# Design review: a helical minibinder against an endonuclease

## The starting design and how it sat

The target was an endonuclease, possibly a single domain of it, with this sequence: MATKKPKLELEKETRERIASFFRSSGYVVQQEVKNPYGRADIIIKEYLPSGELRVHIVEVKRRNDSNSLKESISQLRHYAMHYGSNTKLYFCTSDKSKLSEESKRIMQANPDILYKVF

The starting design was a 74-residue minibinder: NLGVSMKRLIVYLKNIREKNPKAKKIYKALDKAYKAGASEAELKAIFDSFDKKDLKEVKKAVKKHMKPEKLLNQ

Every structure and outcome here was computed from a prediction of the interface, not measured.

The binder met the target through its first and fourth helices. On helix 1, Arg8 and Val11 rested on target Pro49, Lys14 and Asn15 lay against target Tyr47, and Lys19 hydrogen-bonded to the backbone of target Arg23. On helix 4, His65 engaged target Ser25 and Tyr27, where a target helix runs into a loop. Binder Pro68, Leu71 and Leu72 covered an aromatic patch formed by target Phe21, Phe22, Tyr27, His56, Tyr90 and Phe118.

Each variant was built on the running best, initially this design, and compared with it.

## Helix 4 and the aromatic patch

The first edit, p.Glu69Phe, replaced a helix 4 glutamate that only grazed target Tyr27. Next to the running best, this variant was predicted to bind far worse, and it was dropped. The binder could not be placed reliably, so no contacts explained the loss.

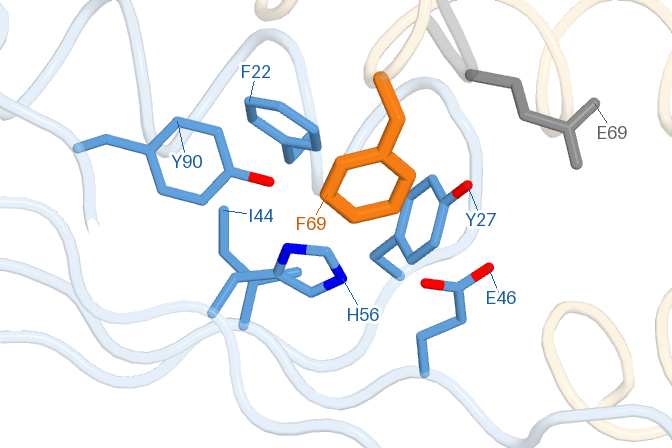
Binder p.Glu69Phe, with the old side chain in gray, the new one in orange, and target residues including Tyr27, Ile44 and Glu46 in blue. Each close-up shows one of several predicted models, with close polar atoms joined by dashes; the discussion ignores those that don't recur across predictions.

The edit p.His65Ser removed a ring that lay against target Tyr27 and hydrogen-bonded to the backbone of target Ser25. The binder bearing it was expected to engage the target far less tightly than the running best did. No dependable pose emerged. Serine was perhaps too short to supply both the hydrogen bond and the packing.

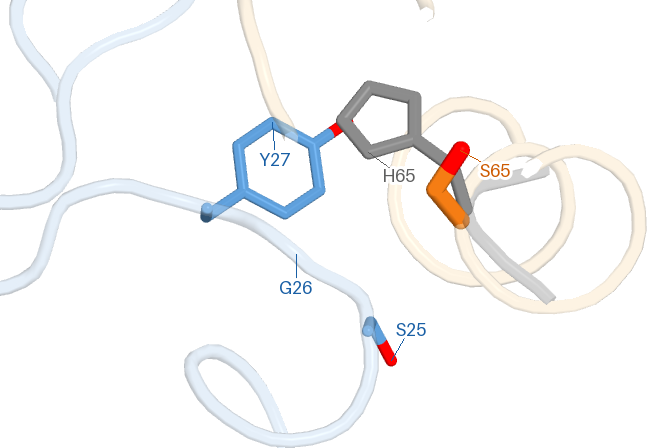
Binder p.His65Ser beside target Ser25, Gly26 and Tyr27.

Next came p.Lys14Tyr + p.Glu18Tyr + p.Pro68Glu + p.Leu72Met. Binder Lys14 had touched target Tyr47, Glu18 had no lasting contact, and Pro68 and Leu72 had covered the aromatic patch. For predicted binding, the combination was strongly detrimental, and the starting design stayed. The pose was unresolved. A charge at position 68 may have suited the aromatic surface poorly, but no edit could be blamed alone.

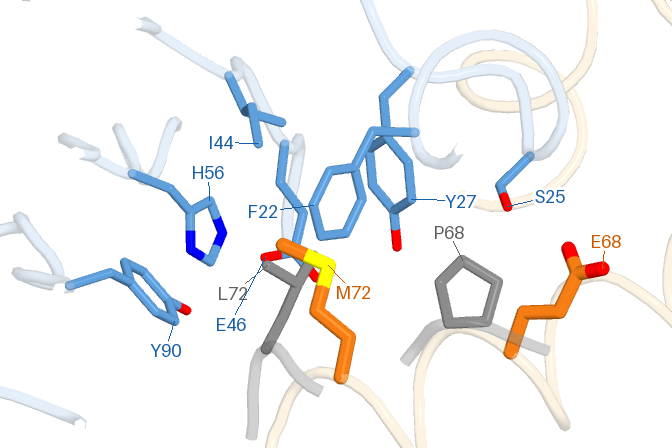
Binder p.Pro68Glu + p.Leu72Met with target Phe22, Ser25, Tyr27, His56 and Tyr90.

In p.Pro68Gly + p.Leu71Ile, both old residues had touched target Phe21 and Phe22, with the proline also reaching target Ser25 and Tyr27, and the leucine target Phe118. This variant was modelled to bind far better than the running best and took its place. Binder Ile71 kept the leucine's contacts, while Gly68 only brushed the patch. Binder Lys64 now met target Ser24 and Ser25, and the backbone of binder Glu69 hydrogen-bonded to target Tyr27. Removing the rigid proline ring may have let helix 4 settle closer, although the edits were never separated.

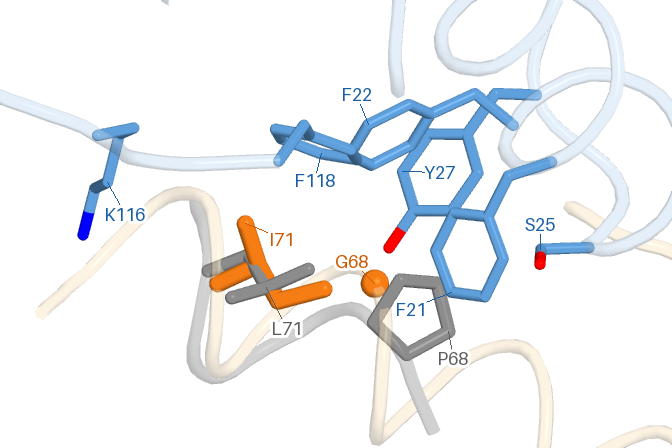
Binder p.Pro68Gly + p.Leu71Ile against target Phe21, Phe22, Tyr27 and Phe118.

The pair p.Lys19Arg + p.Gly68Val changed the lysine bonded to the backbone of target Arg23 and the glycine skimming the patch. The resulting binder was predicted to engage the target far less tightly than the running best did, and was set aside. Binder Arg19 kept the hydrogen bond but put its positive charge near that of target Arg23. Binder Val68 regained the proline's contacts, while Lys64 lost target Ser24 and Ile71 lost target Phe22. Charge repulsion, a wedging effect of the valine, or both could have been responsible.

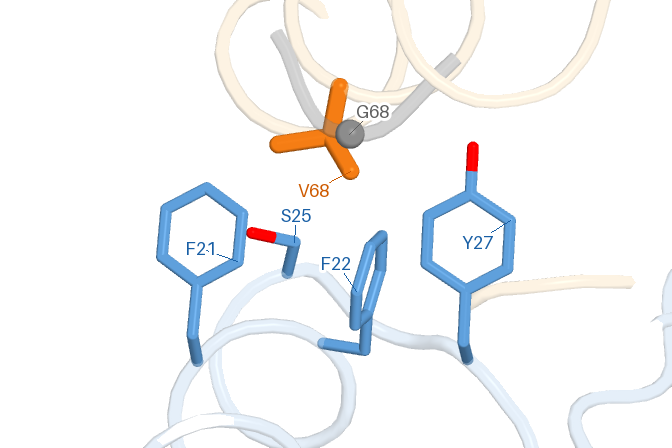
Binder p.Gly68Val facing target Phe21, Phe22, Ser25 and Tyr27.

The variant p.Val11Phe + p.Ala38Lys + p.Ile46Val + p.Gly68Ile altered the valine on target Pro49, two residues without stable target contacts, and the same glycine. Its computed effect on binding was strongly detrimental, and it was not kept. No reliable complex was obtained. Bulk at binder position 68 was a plausible cause, though the other edits could have contributed.

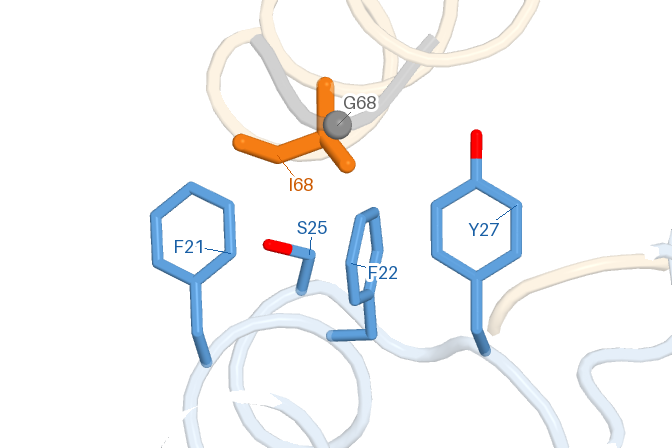
Binder p.Gly68Ile with target Phe21, Phe22, Ser25 and Tyr27.

## Around target Ser25, Tyr27 and Tyr90

In p.Lys19Gln + p.Ala45Lys + p.Asp48Glu + p.Glu69Phe, the two middle edits lay on helix 3, out of regular contact with the target. Binder Lys19 had bonded to target Arg23, while Glu69 had bonded through its backbone to target Tyr27 and sat near the like charge of target Glu46. Next to the running best, this variant was predicted to bind better, and all four edits were carried forward.

Binder Gln19 shifted to target Gly26 and the backbone of target Tyr27, and Phe69 kept the glutamate's backbone bond. The backbones of binder Lys64, His65 and Gly68 gained hydrogen bonds to target Ser25, although backbone bonds from His65 to target Tyr27 and from Ile71 to target Lys116 disappeared. Removing charges near like charges may have helped, but no edit was isolated. Since p.Glu69Phe alone had fared badly in the starting design, its effect apparently depended on context.

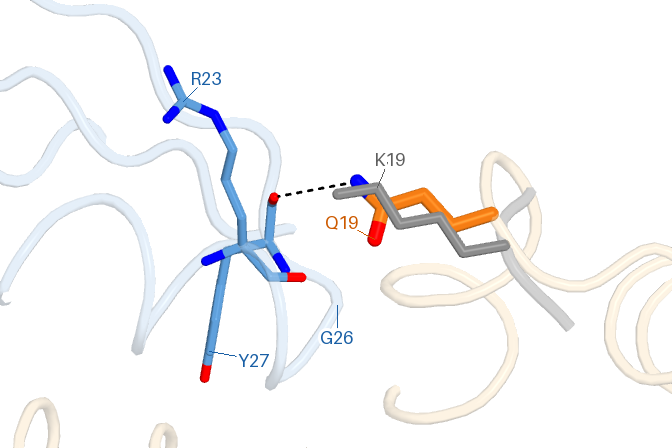
Binder p.Lys19Gln near target Arg23, Gly26 and Tyr27.

The edit p.Leu72Met replaced a leucine nested among target Phe22, Tyr27, Ile44, His56 and Tyr90. The binder bearing it was modelled to engage the target far less tightly than the running best did, so leucine stayed. Methionine retained target Phe22 and Tyr90 but moved toward Cys92, Lys116 and Phe118, and the binder's backbone bonds to target Ser25 were lost. This suggested that the site needed leucine's branched shape as well as its hydrophobicity to hold helix 4 in position.

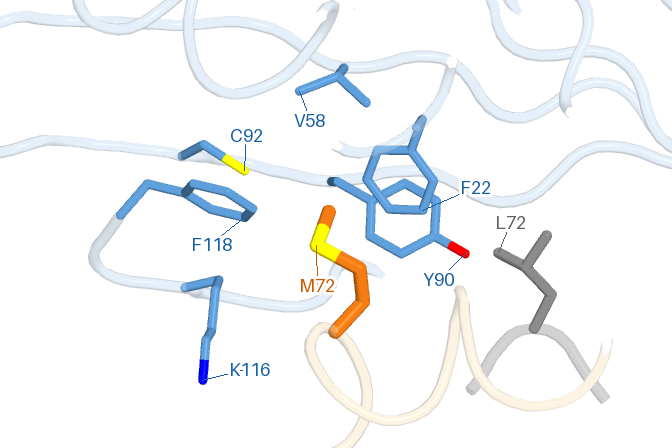
Binder p.Leu72Met, with the old binder laid onto the new pose, among target Phe22, Tyr90, Cys92, Lys116 and Phe118.

## Helix 1 along target Tyr47

The edit p.Arg17Gly removed a side chain that made only glancing contact with target Tyr47. For predicted binding it was beneficial, and this variant became the running best. The glycine made no persistent contact, but binder Glu18 came to rest on target Tyr47, while Gln19 stopped touching target Gly26. Losing the arginine may have freed its neighbour to reach the ring.

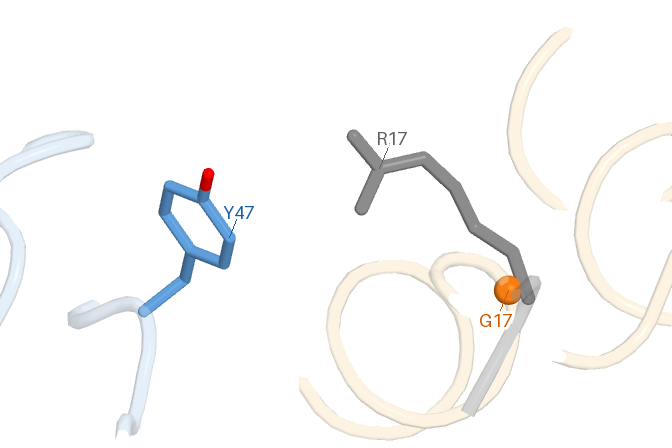
Binder p.Arg17Gly beside target Tyr47.

With p.Lys14Arg, the lysine lying along target Tyr47 became another long, positively charged residue. This variant and the running best were expected to bind about equally well, and lysine was retained. Arginine leaned on the same ring, apparently adding nothing that lysine lacked.

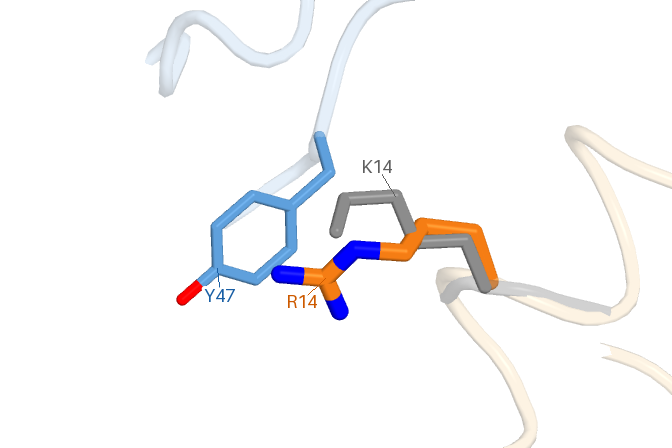
Binder p.Lys14Arg alongside target Tyr47.

## The binder's ends and target Glu46

The next variant was p.Gly3Asn + p.Glu18Asn + p.Gly68Val + p.Asn73Lys. Binder Gly3 had no stable contact, Glu18 lay on target Val28 and Tyr47, the Gly68 backbone bonded to target Ser25, and Asn73 hydrogen-bonded to target Glu46. This binder was predicted to engage the target far less tightly than the running best did, and was discarded.

Binder Asn3 stayed out of contact, Asn18 kept only target Val28, and Lys73 sat near the like charge of target Arg54. Binder Val68 again pressed on the patch, and the backbone bonds to target Ser25 vanished. Any of these interface changes could have contributed.

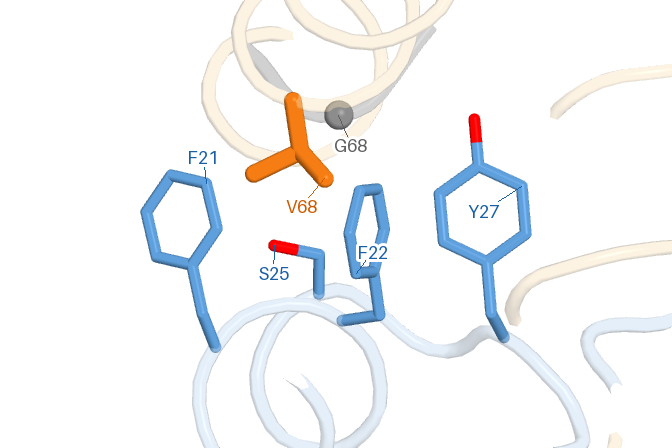
Binder p.Gly68Val next to target Phe21, Phe22, Ser25 and Tyr27.

The edit p.Asn73Thr changed only the asparagine bonded to target Glu46. For modelled binding it was strongly detrimental, and asparagine stayed. Threonine found no lasting partner. Binder Ile71 and Gln74 gained backbone bonds to target Lys116, while His65 and Gly68 lost theirs to target Ser25. The asparagine amide probably tethered the tail in a way that the shorter threonine could not.

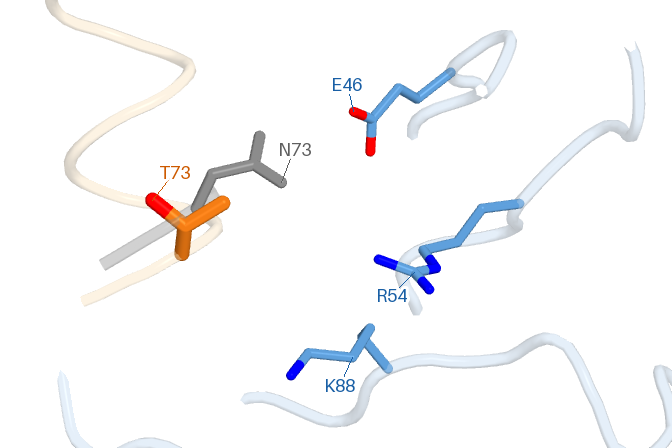
Binder p.Asn73Thr with target Glu46, Arg54 and Lys88.

At the opposite end, p.Asn1Ser replaced a residue with no sustained target contact. Next to the running best, this variant was predicted to bind about equally well, and it was not adopted. Serine also stayed out of contact, which probably explained the indifference.

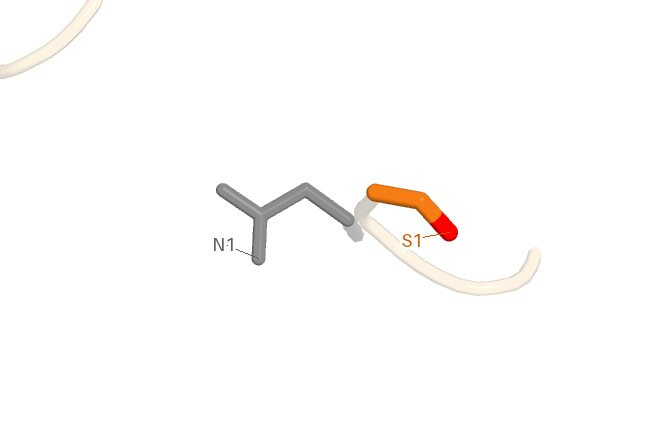
Binder p.Asn1Ser, with no target residue near enough to draw.

## Side chains and backbone along helix 4

In p.Glu18Val + p.Phe69Tyr + p.Ile71Val + p.Leu72Asn, the glutamate had touched target Val28 and Tyr47, the phenylalanine's backbone had bonded to target Tyr27, and the isoleucine and leucine had covered the patch. The binder bearing these edits was expected to engage the target less tightly than the running best did, and was dropped.

Binder Val18 and Tyr69 preserved the old contacts. However, Val71 lost target Phe118, and Asn72 no longer packed against target Tyr27, Ile44 or Tyr90, though its backbone bonded to target Lys88 and Tyr90. Thinner hydrophobic coverage was the likely cost, without either edit being isolated.

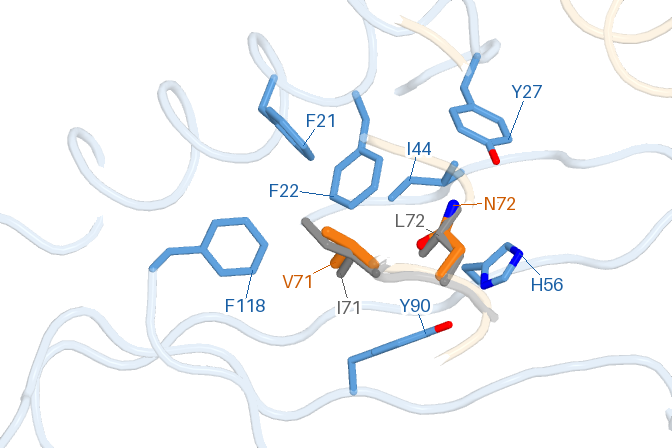
Binder p.Ile71Val + p.Leu72Asn among target Phe21, Phe22, Tyr27, His56, Tyr90 and Phe118.

The variant p.His65Tyr + p.Gly68Pro + p.Leu72Ala + p.Asn73Leu replaced the histidine and glycine bonded to target Ser25, the nested leucine, and the asparagine bonded to target Glu46. For computed binding the set was strongly detrimental, and none of it was kept. Binder Tyr65 lay on target Gly26 and Tyr27, and Pro68 returned to the patch. Binder Ala72 moved to target Phe21 and Phe118, while Leu73 met target Phe22, Tyr90, Lys116 and Phe118. The end of the helix appeared to have slipped, and the new packing seemingly could not make up for the lost hydrogen bonds and leucine contacts.

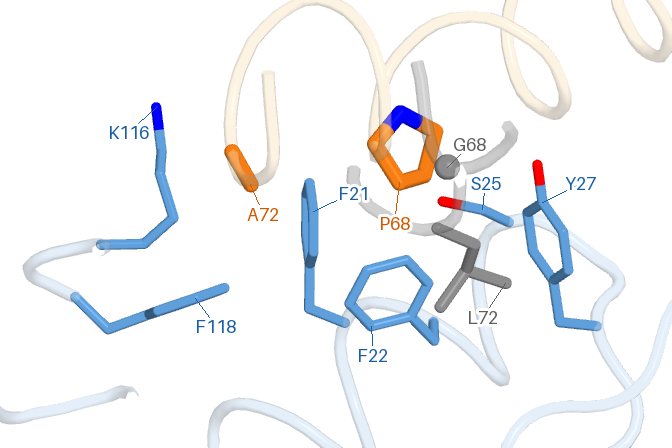
Binder p.Gly68Pro + p.Leu72Ala, with the old binder laid onto the new pose, near target Phe21, Phe22, Ser25, Tyr27 and Phe118.

The edit p.Lys64Tyr changed a residue that hydrogen-bonded to target Ser25 through its backbone. This variant was predicted to bind about as well as the running best, which stayed unchanged. Tyrosine made the same bond, presumably because a main-chain contact here depended little on the side chain.

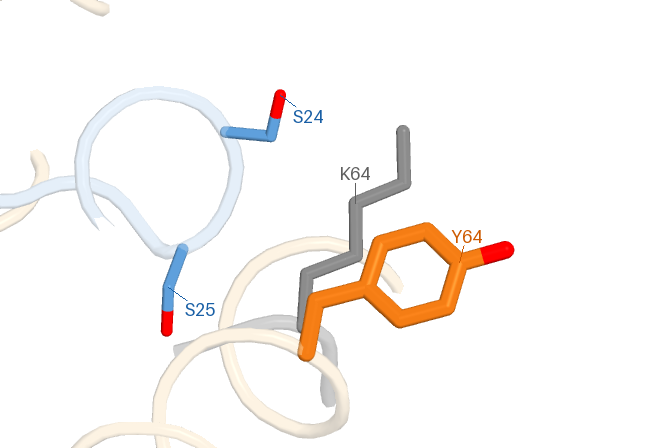
Binder p.Lys64Tyr beside target Ser24 and Ser25.

## The whole interface

The overall best design carried p.Arg17Gly + p.Lys19Gln + p.Ala45Lys + p.Asp48Glu + p.Pro68Gly + p.Glu69Phe + p.Leu71Ile. It was predicted to bind far better than the starting design, with a confidently modelled interface.

Its sequence was: NLGVSMKRLIVYLKNIGEQNPKAKKIYKALDKAYKAGASEAELKKIFESFDKKDLKEVKKAVKKHMKGFKILNQ

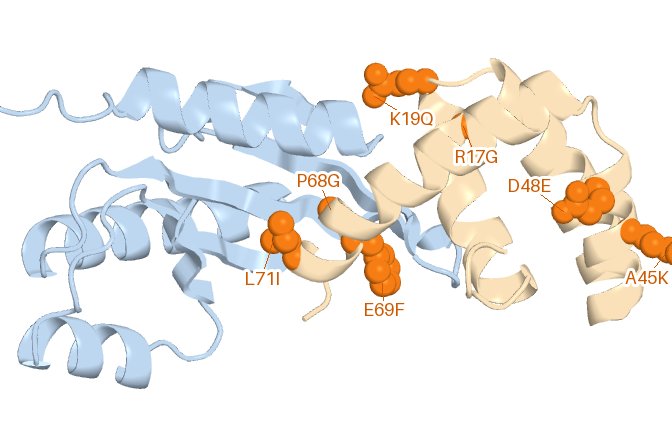
The whole final complex, with the target in pale blue, the binder in pale orange, and side chains that differ from the start as orange spheres.

The predictions favored branched hydrophobic side chains on the aromatic patch: binder Ile71 against target Phe21, Phe22 and Phe118, and binder Leu72 among target Phe22, Tyr27, Ile44, His56 and Tyr90. They also favored a helix 4 backbone close enough to hydrogen-bond to target Ser25, with histidine at binder position 65 and glycine at 68, and a tail tied to target Glu46 by binder Asn73. On helix 1, they favored glycine over arginine at 17, with binder Lys14, Asn15 and Glu18 along target Tyr47 and a neutral Gln19 at the backbone of target Tyr27. Binder positions 1, 14 and 64 each tolerated the substitution tested there alone.

The predictions disfavored serine at binder position 65, methionine at 72 and threonine at 73. On the weaker evidence of combined edits, they also argued against smaller side chains at 71 and 72, positive charge beside target Arg23 or Arg54, and bulk at 68, even where that bulk added contact with the target.